The binder covered a surface of the Xanthomonas pyocin immunity protein formed by strands rich in charged and aromatic side chains, together with loops bearing proline and leucine.

Target sequence: MNILDSLISMLGQEEQVVTNIFGEDFISGSGVSRDVGPLGDRVYYSLVNDGIELIFSDNRLAQITLHIKPGDDFRSYDGNLPAGLSNEMYFDEVVGLLGSPDVSGGGNDDPLLGCIYPWIKYENMCPKIHIEMGFKGGIERISLS

Starting minibinder, 63 residues: MKKFDLKKFVRRNLDDFITEDGKIDLEKAEELLAWLEENYGDDPNFAEAIEELKAAIEAMKAQ

Folding the sequences together gives this model.
Amino acid sequence: MNILDSLISMLGQEEQVVTNIFGEDFISGSGVSRDVGPLGDRVYYSLVNDGIELIFSDNRLAQITLHIKPGDDFRSYDGNLPAGLSNEMYFDEVVGLLGSPDVSGGGNDDPLLGCIYPWIKYENMCPKIHIEMGFKGGIERISLS
Amino acid sequence: MKKFDLKKFVRRNLDDFITEDGKIDLEKAEELLAWLEENYGDDPNFAEAIEELKAAIEAMKAQ
Repeated sequence: MNILDSLISMLGQEEQVVTNIFGEDFISGSGVSRDVGPLGDRVYYSLVNDGIELIFSDNRLAQITLHIKPGDDFRSYDGNLPAGLSNEMYFDEVVGLLGSPDVSGGGNDDPLLGCIYPWIKYENMCPKIHIEMGFKGGIERISLS
Repeated sequence: MKKFDLKKFVRRNLDDFITEDGKIDLEKAEELLAWLEENYGDDPNFAEAIEELKAAIEAMKAQ
């Protein structure tokens, strides 16, 4: 079973539905934590050993984040990437595959985040795809919503 | 309770903080600050994050 395809199919599903499937199919022990966000409307599951973060908004799965490079205590996600992406791709290859992004930004210093990696976003895809590109040009993180 | 990590929170919710031109939205940062001060202003686990966000907002305004 492709874990990413299963997660994508659960976008919009209630937390309990997703976690019941998680406990049986996707979580194989330690390295999973659950946090409630400070605003109270979001719940975060950190699957640090799998390089996956799940964000529930208003009790429904709203975002899947894949850590392609390790960071923020996450190991690298090593499964299939969405939309035919591969972890060896650089910006030109991503645009060649997916077309011109709907929105792009980053590649600058920011007073809040410090150094923001270049990123691109495809808002007209289902799921929507947000890709953070490293300064070396490779894929750092992919978020699906 | 662990200290609240402001930068991690913004990064994990990056889509909520980015304007259509791809920069961190000052209005969203100000909304977050107001919410944190209202609900966590007396919580020592949020004190550093609140001061960090205030400093970032002042820097954004100066740009």

Binder helix 1 made polar contacts with target R42, Y44, E53, K121 and R141, while hydrophobic binder residues lay against the target loops at P38–L39 and P111–L113. All structures and binding effects described here were computed, and none was measured. Each mutant was made from, and compared with, the best design so far.

## Mutant 1: E20D

Engineered into the starting design, E20D was predicted to preserve binding. The binder's loop glutamate had only grazed target V103, and the shorter aspartate, with the same charge, stayed in marginal contact with V103, S104, G105 and W119. Binder R11 lost its packing against target L113. The substitution was not kept.

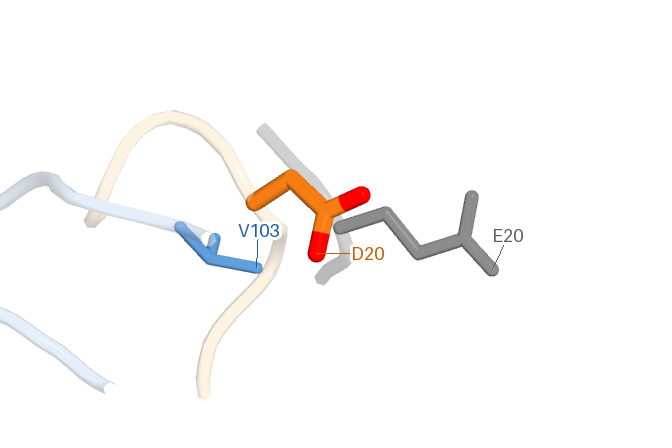
E20D near target V103, with the old side chain in gray, the new one in orange and the target residue in blue. Here and below, any dashes link polar atoms that lie close in one sampled model; a bond that most other predictions lack is treated as absent in the text.

## Mutant 2: F17Y

Predicted affinity after F17Y was essentially unchanged. Neither ring at this helix 1 position made a persistent target contact, so the added hydroxyl apparently found no partner. Binder K7 lost its hydrogen bond to the target L112 backbone. The starting design was retained.

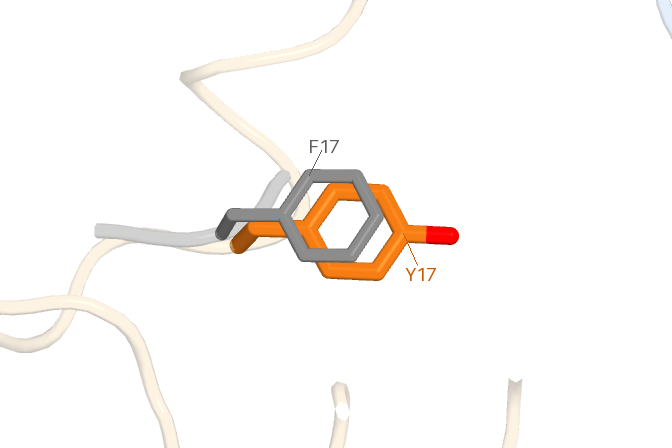
F17Y, with no target residue close enough to be drawn.

## Mutant 3: F9Y/G22E/A56L

In the F9Y/G22E/A56L variant, modelled binding was weaker than in the starting design. Binder F9 had rested on target P38 and L39, A56 had met target P111 and L112, and G22 had skimmed target S104–G106 and W119. The mutant could not be placed reliably and was discarded. Larger side chains may have crowded these sites, but no single substitution could be blamed.

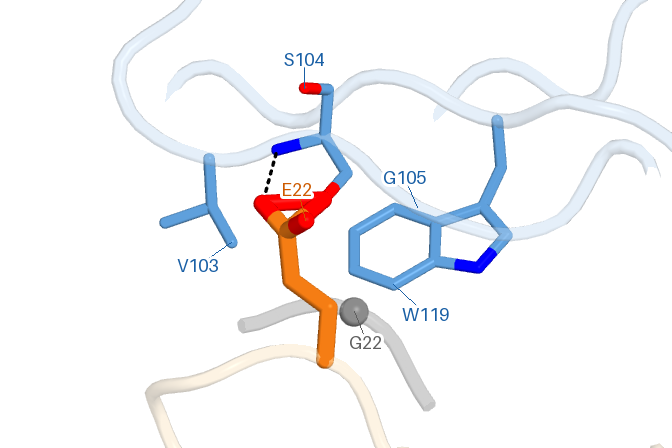
G22E beside target V103, S104, G105 and W119.

## Mutant 4: D15Q/I18Y/W35H

With the starting design as the baseline, D15Q/I18Y/W35H raised predicted affinity. In helix 1, Q15 replaced a salt bridge to target K121 with a hydrogen bond and packed against K121 and H130. In the following loop, Y18 kept isoleucine's contact with target W119, added packing against H130 and hydrogen-bonded to K121. In helix 2, H35 still lay against target L39 and gained a hydrogen bond to the P38 backbone. Binder R11 lost contact with target L113.

Each new side chain combined packing with hydrogen bonding, which plausibly explained the gain, although their contributions were not separated. All three were carried forward.

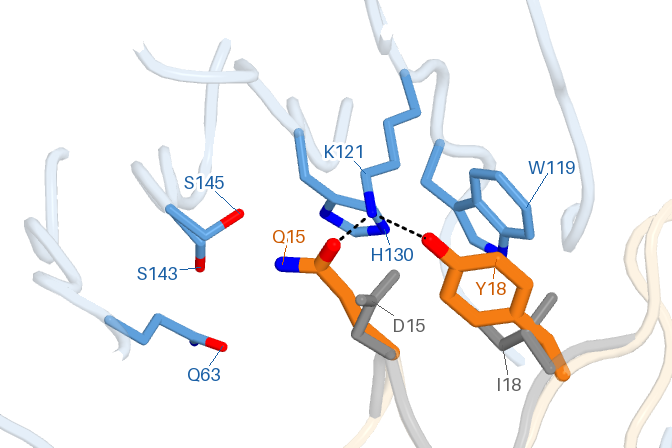
D15Q and I18Y among target Q63, W119, K121, H130, S143 and S145.

## Mutant 5: K23A

The prediction classified K23A as affinity-neutral. The binder's loop lysine had brushed target N108, whereas alanine made no lasting contact, suggesting that the long charged side chain contributed little. The substitution was not kept.

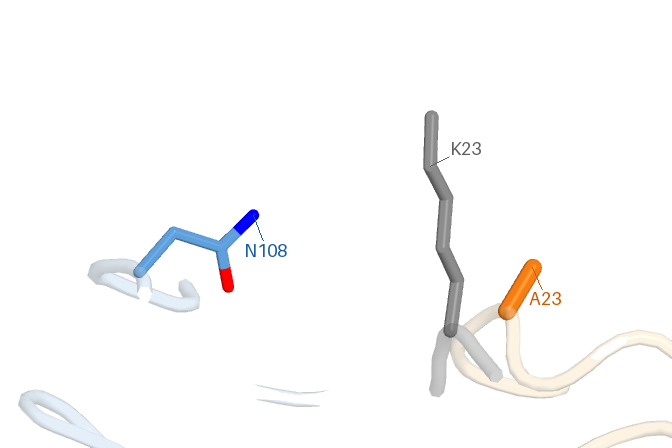
K23A near target N108.

## Mutant 6: Q15D/Y18I/H35Y

Introduced into the best design so far, Q15D/Y18I/H35Y loosened predicted binding. It restored two starting residues and put tyrosine at position 35, replacing the side chains that had hydrogen-bonded to target K121 and the P38 backbone. Loss of those bonds was a possible cause, but no dependable structure was available to show it. The mutant was set aside.

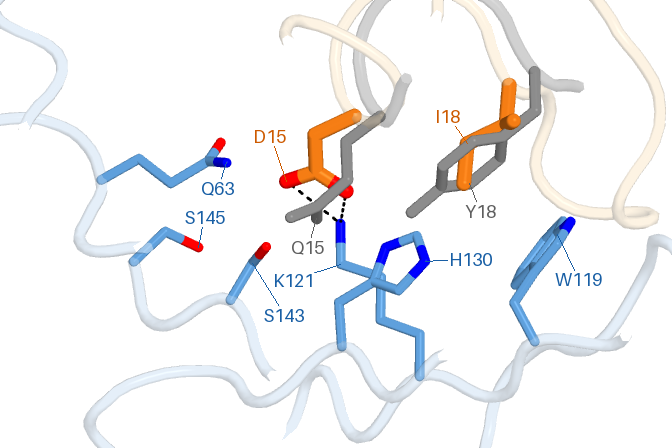
Q15D and Y18I among target Q63, W119, K121, H130, S143 and S145.

## Mutant 7: E20D

Computed affinity after E20D, now in the D15Q/I18Y/W35H background, was again about the same. Shortening the loop side chain removed a glancing contact with target V103, and binder K7 no longer packed against target L113. Neither loss appeared costly, and E20 was retained.

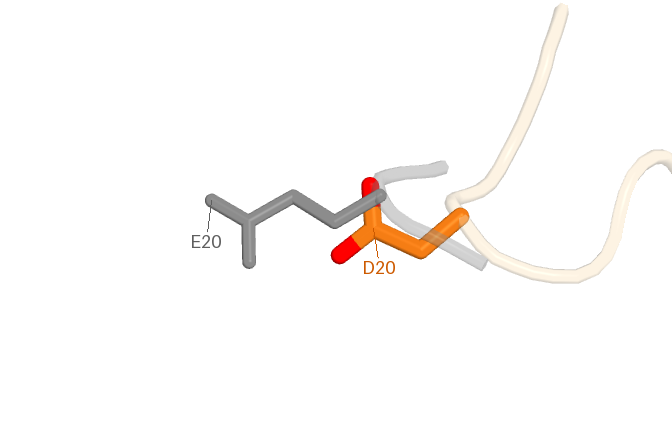
E20D, with no target residue within drawing distance.

## Mutant 8: G22S

In the G22S variant, predicted binding was about as strong as in the best design so far. Serine packed against target G105, where the loop glycine had only skimmed the surface, while binder K7 lost its hydrogen bond to the target L112 backbone. A small side chain seemed to fit without net benefit, and it was not adopted.

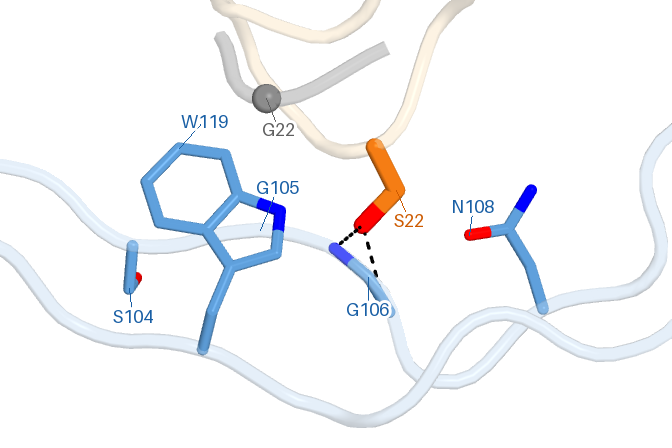
G22S beside target S104, G105, G106, N108 and W119.

## Mutant 9: E20L

Relative to the best design so far, E20L kept modelled affinity at baseline. Leucine touched target V103 as lightly as glutamate had, and binder K7 lost its packing against target L113. The negative charge appeared dispensable, but a hydrophobic replacement offered no advantage and was not kept.

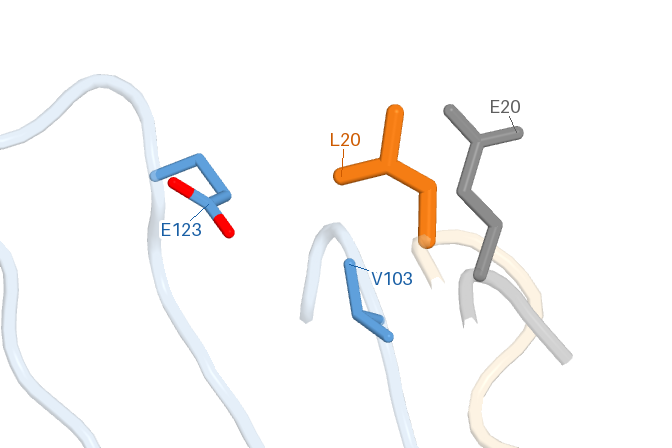
E20L near target V103 and E123.

## Mutant 10: R12L

R12L was classified as affinity-reducing in the prediction. In helix 1, R12 had formed salt bridges with target D35 and E53 and packed against Y44 and E53. Leucine could not pair with either carboxylate, a likely disadvantage, although its position on the target remained uncertain. Arginine was retained.

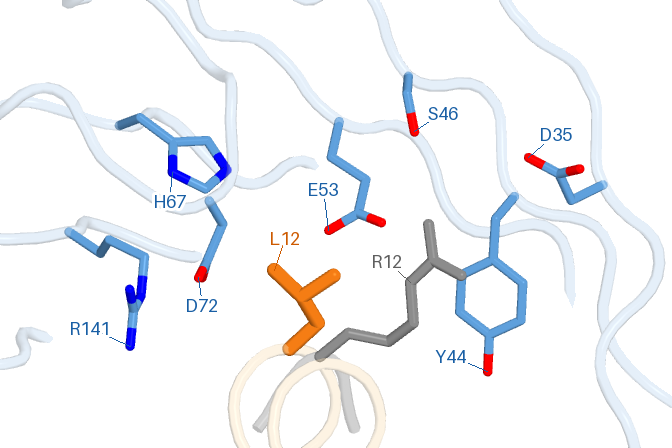
R12L among target D35, Y44, S46, E53, H67, D72 and R141.

## Mutant 11: R12N

Engineered into the best design so far, R12N greatly loosened predicted binding. Asparagine, though polar, lacked the charge and reach that had let arginine bridge target D35 and E53. No reliable complex emerged, so the contacts could not explain why the penalty exceeded that of leucine. The mutant was discarded.

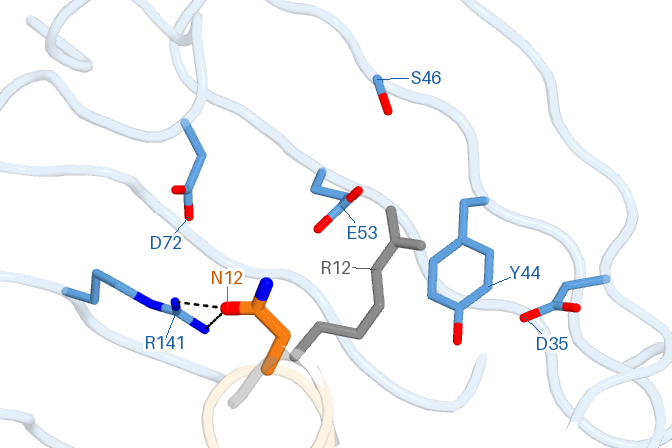
R12N among target D35, Y44, S46, E53, D72 and R141.

## Mutant 12: Q15V/Y18W/G22W

Expected affinity after Q15V/Y18W/G22W was reduced. The substitutions removed the amide and hydroxyl that had bonded to target K121 and put a bulky indole where glycine had approached target S104–G106. Either lost bonds or crowding could have been responsible, as the binding geometry was unresolved. None was carried forward.

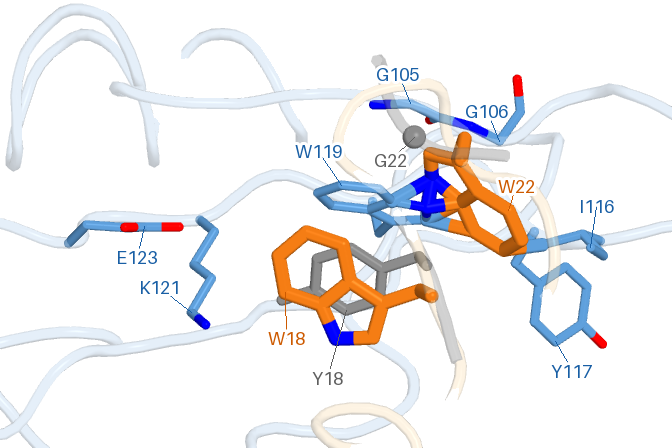
G22W and Y18W near target G105, G106, I116, Y117, W119, K121 and E123.

## Mutant 13: Y18D

In the Y18D variant, computed binding was weaker than in the best design so far. Aspartate still met target W119 but lost tyrosine's packing against H130 and its hydrogen bond to K121, with no salt bridge in exchange. Binder N13 also lost packing against target Y44, and H35 its bond to the target P38 backbone. The loop position seemed to need tyrosine's size and reach, and Y18 was retained.

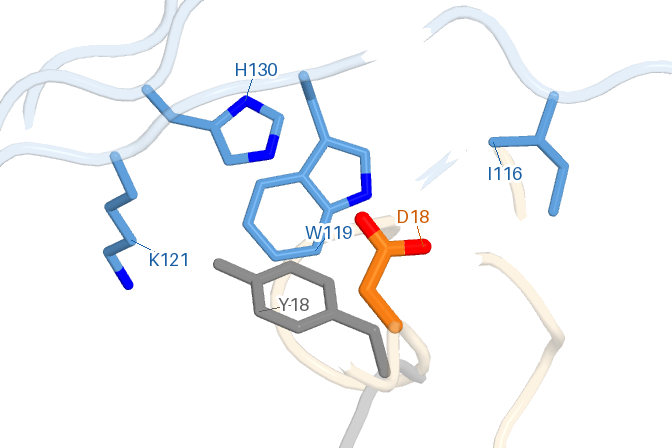
Y18D beside target I116, W119, K121 and H130.

## Mutant 14: D21I

With the best design so far as the baseline, D21I lowered predicted affinity. Both residues only grazed target S104, so local contacts did not explain the result. Elsewhere, binder K7 lost its contacts with target L112 and L113, while binder L32 gained one with target L39. Aspartate may have helped shape the binder loop, and it was kept.

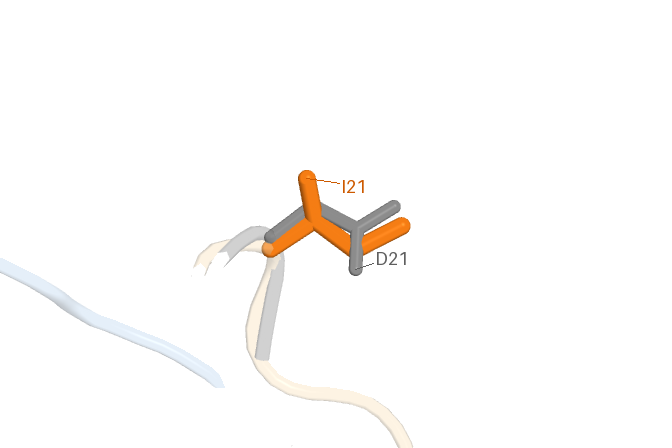
D21I, with no target residue near enough to be shown.

## Mutant 15: R12Q/Q15D/H35Y

The prediction classified R12Q/Q15D/H35Y as affinity-reducing. The replaced residues had supplied salt bridges to target D35 and E53 and hydrogen bonds to target K121 and the P38 backbone. With three sites altered and no trustworthy model of the complex, the loss could not be assigned to one substitution. The mutant was dropped.

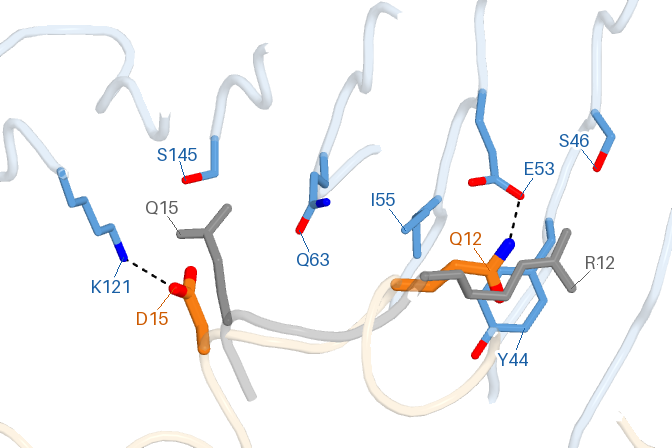
R12Q and Q15D among target Y44, S46, E53, I55, Q63, K121 and S145.

## Mutant 16: R12S

Introduced into the best design so far, R12S greatly tightened predicted binding. Serine gave up the salt bridges to target D35 and E53, instead hydrogen-bonding to E53 and, through its own backbone, to target Q63. Binder R11 regained packing against target L113, and Y18 gained a hydrogen bond to target H130.

The compact side chain may have let helix 1 settle more favorably while still satisfying E53, a fit that leucine and the larger asparagine presumably could not achieve. R12S was carried forward.

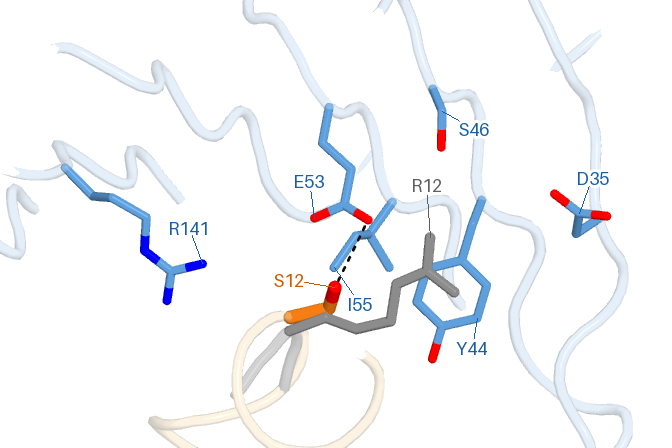
R12S among target D35, Y44, S46, E53, I55 and R141.

## Mutant 17: F17Y

Predicted affinity after F17Y, now in the design carrying S12, was improved. Y17 only brushed target L39, where phenylalanine had made no stable contact, but other contacts shifted. Binder L14 packed against target E132, and K7 exchanged its hydrogen bond to target L112 for packing. Binder Y18 lost its packing on target W119 and its bond to H130, and bonded to D110.

The benefit therefore seemed indirect and, given the neutral result in mutant 2, dependent on the intervening substitutions. F17Y was carried forward.

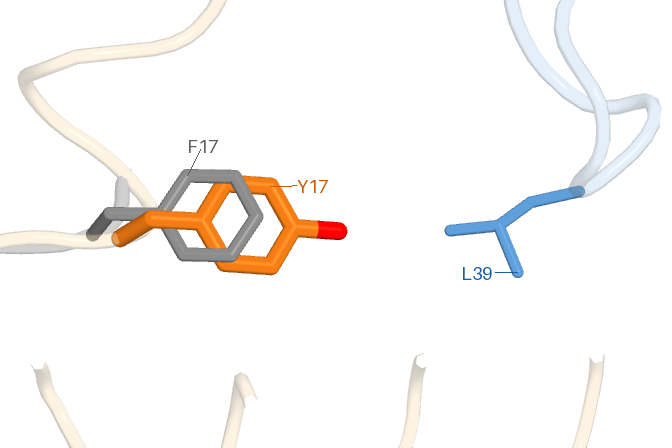
F17Y near target L39.

## Mutant 18: I24M

In the I24M variant, modelled binding was weaker than in the best design so far. The loop isoleucine had lightly touched target D110 and L112, whereas methionine packed against L112. This firmer contact did not explain the loss; the flexible, unbranched side chain may have supported the binder loop less well. I24 was retained.

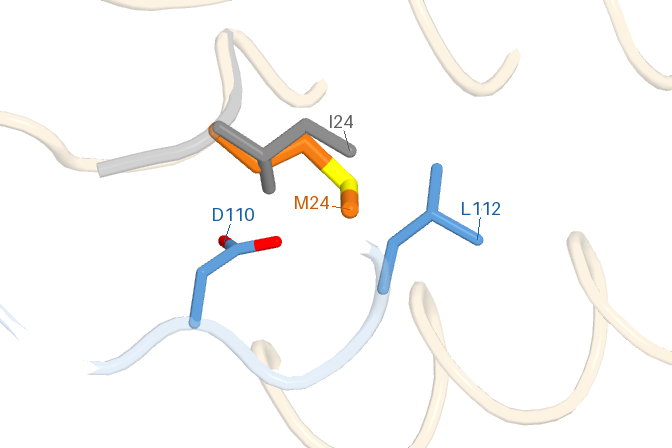
I24M beside target D110 and L112.

## Overall best design

The best design was mutant 17, which carried R12S/D15Q/F17Y/I18Y/W35H. It was predicted to bind far more strongly than the starting design, and its interface was modelled with confidence.

Final sequence: MKKFDLKKFVRSNLQDYYTEDGKIDLEKAEELLAHLEENYGDDPNFAEAIEELKAAIEAMKAQ

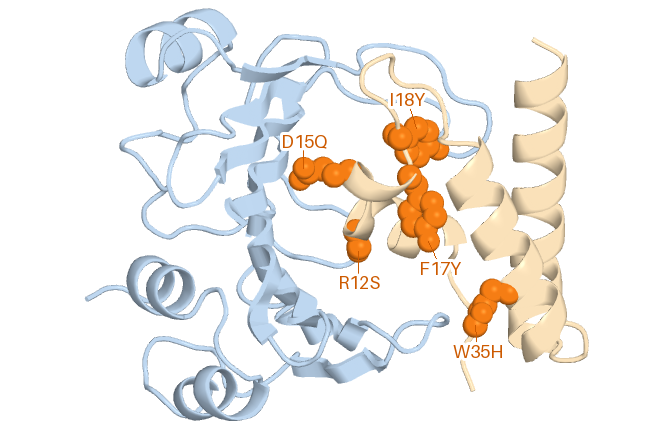
The final complex, with the target in pale blue, the binder in pale orange and the side chains that differ from the start as orange spheres.

## What the predictions favored

The favored design covered both hydrophobic target loops with largely nonpolar contacts. Binder F4, F9, L32, H35, L36 and Y40 surrounded target P38–L39, with H35 and Y40 also bonding to the P38 backbone. Binder L6, K7, V10, A56, A59 and M60 covered target P111–L113.

Along helix 1, the predictions favored matched polar groups. Binder R11 and D16 formed salt bridges with target D72 and R42, respectively, and N13 bonded to target R42 and Y44, although these positions were never varied. The clearest preference was for a small hydroxyl side chain, serine, at position 12 opposite target E53. Glutamine at 15, facing target K121 and H130, and histidine at 35 were supported only as part of a combination. Tyrosine was favored at 18, where it finally lay against target D110, L113 and I116, and at 17 once the other substitutions were present.

The predictions argued against leucine or asparagine at binder position 12, aspartate at 18, isoleucine at 21 and methionine at 24. Large residues at 22 were suspect, but were tested only alongside other changes. The substitutions tried at 20 and 23 made little difference to predicted affinity.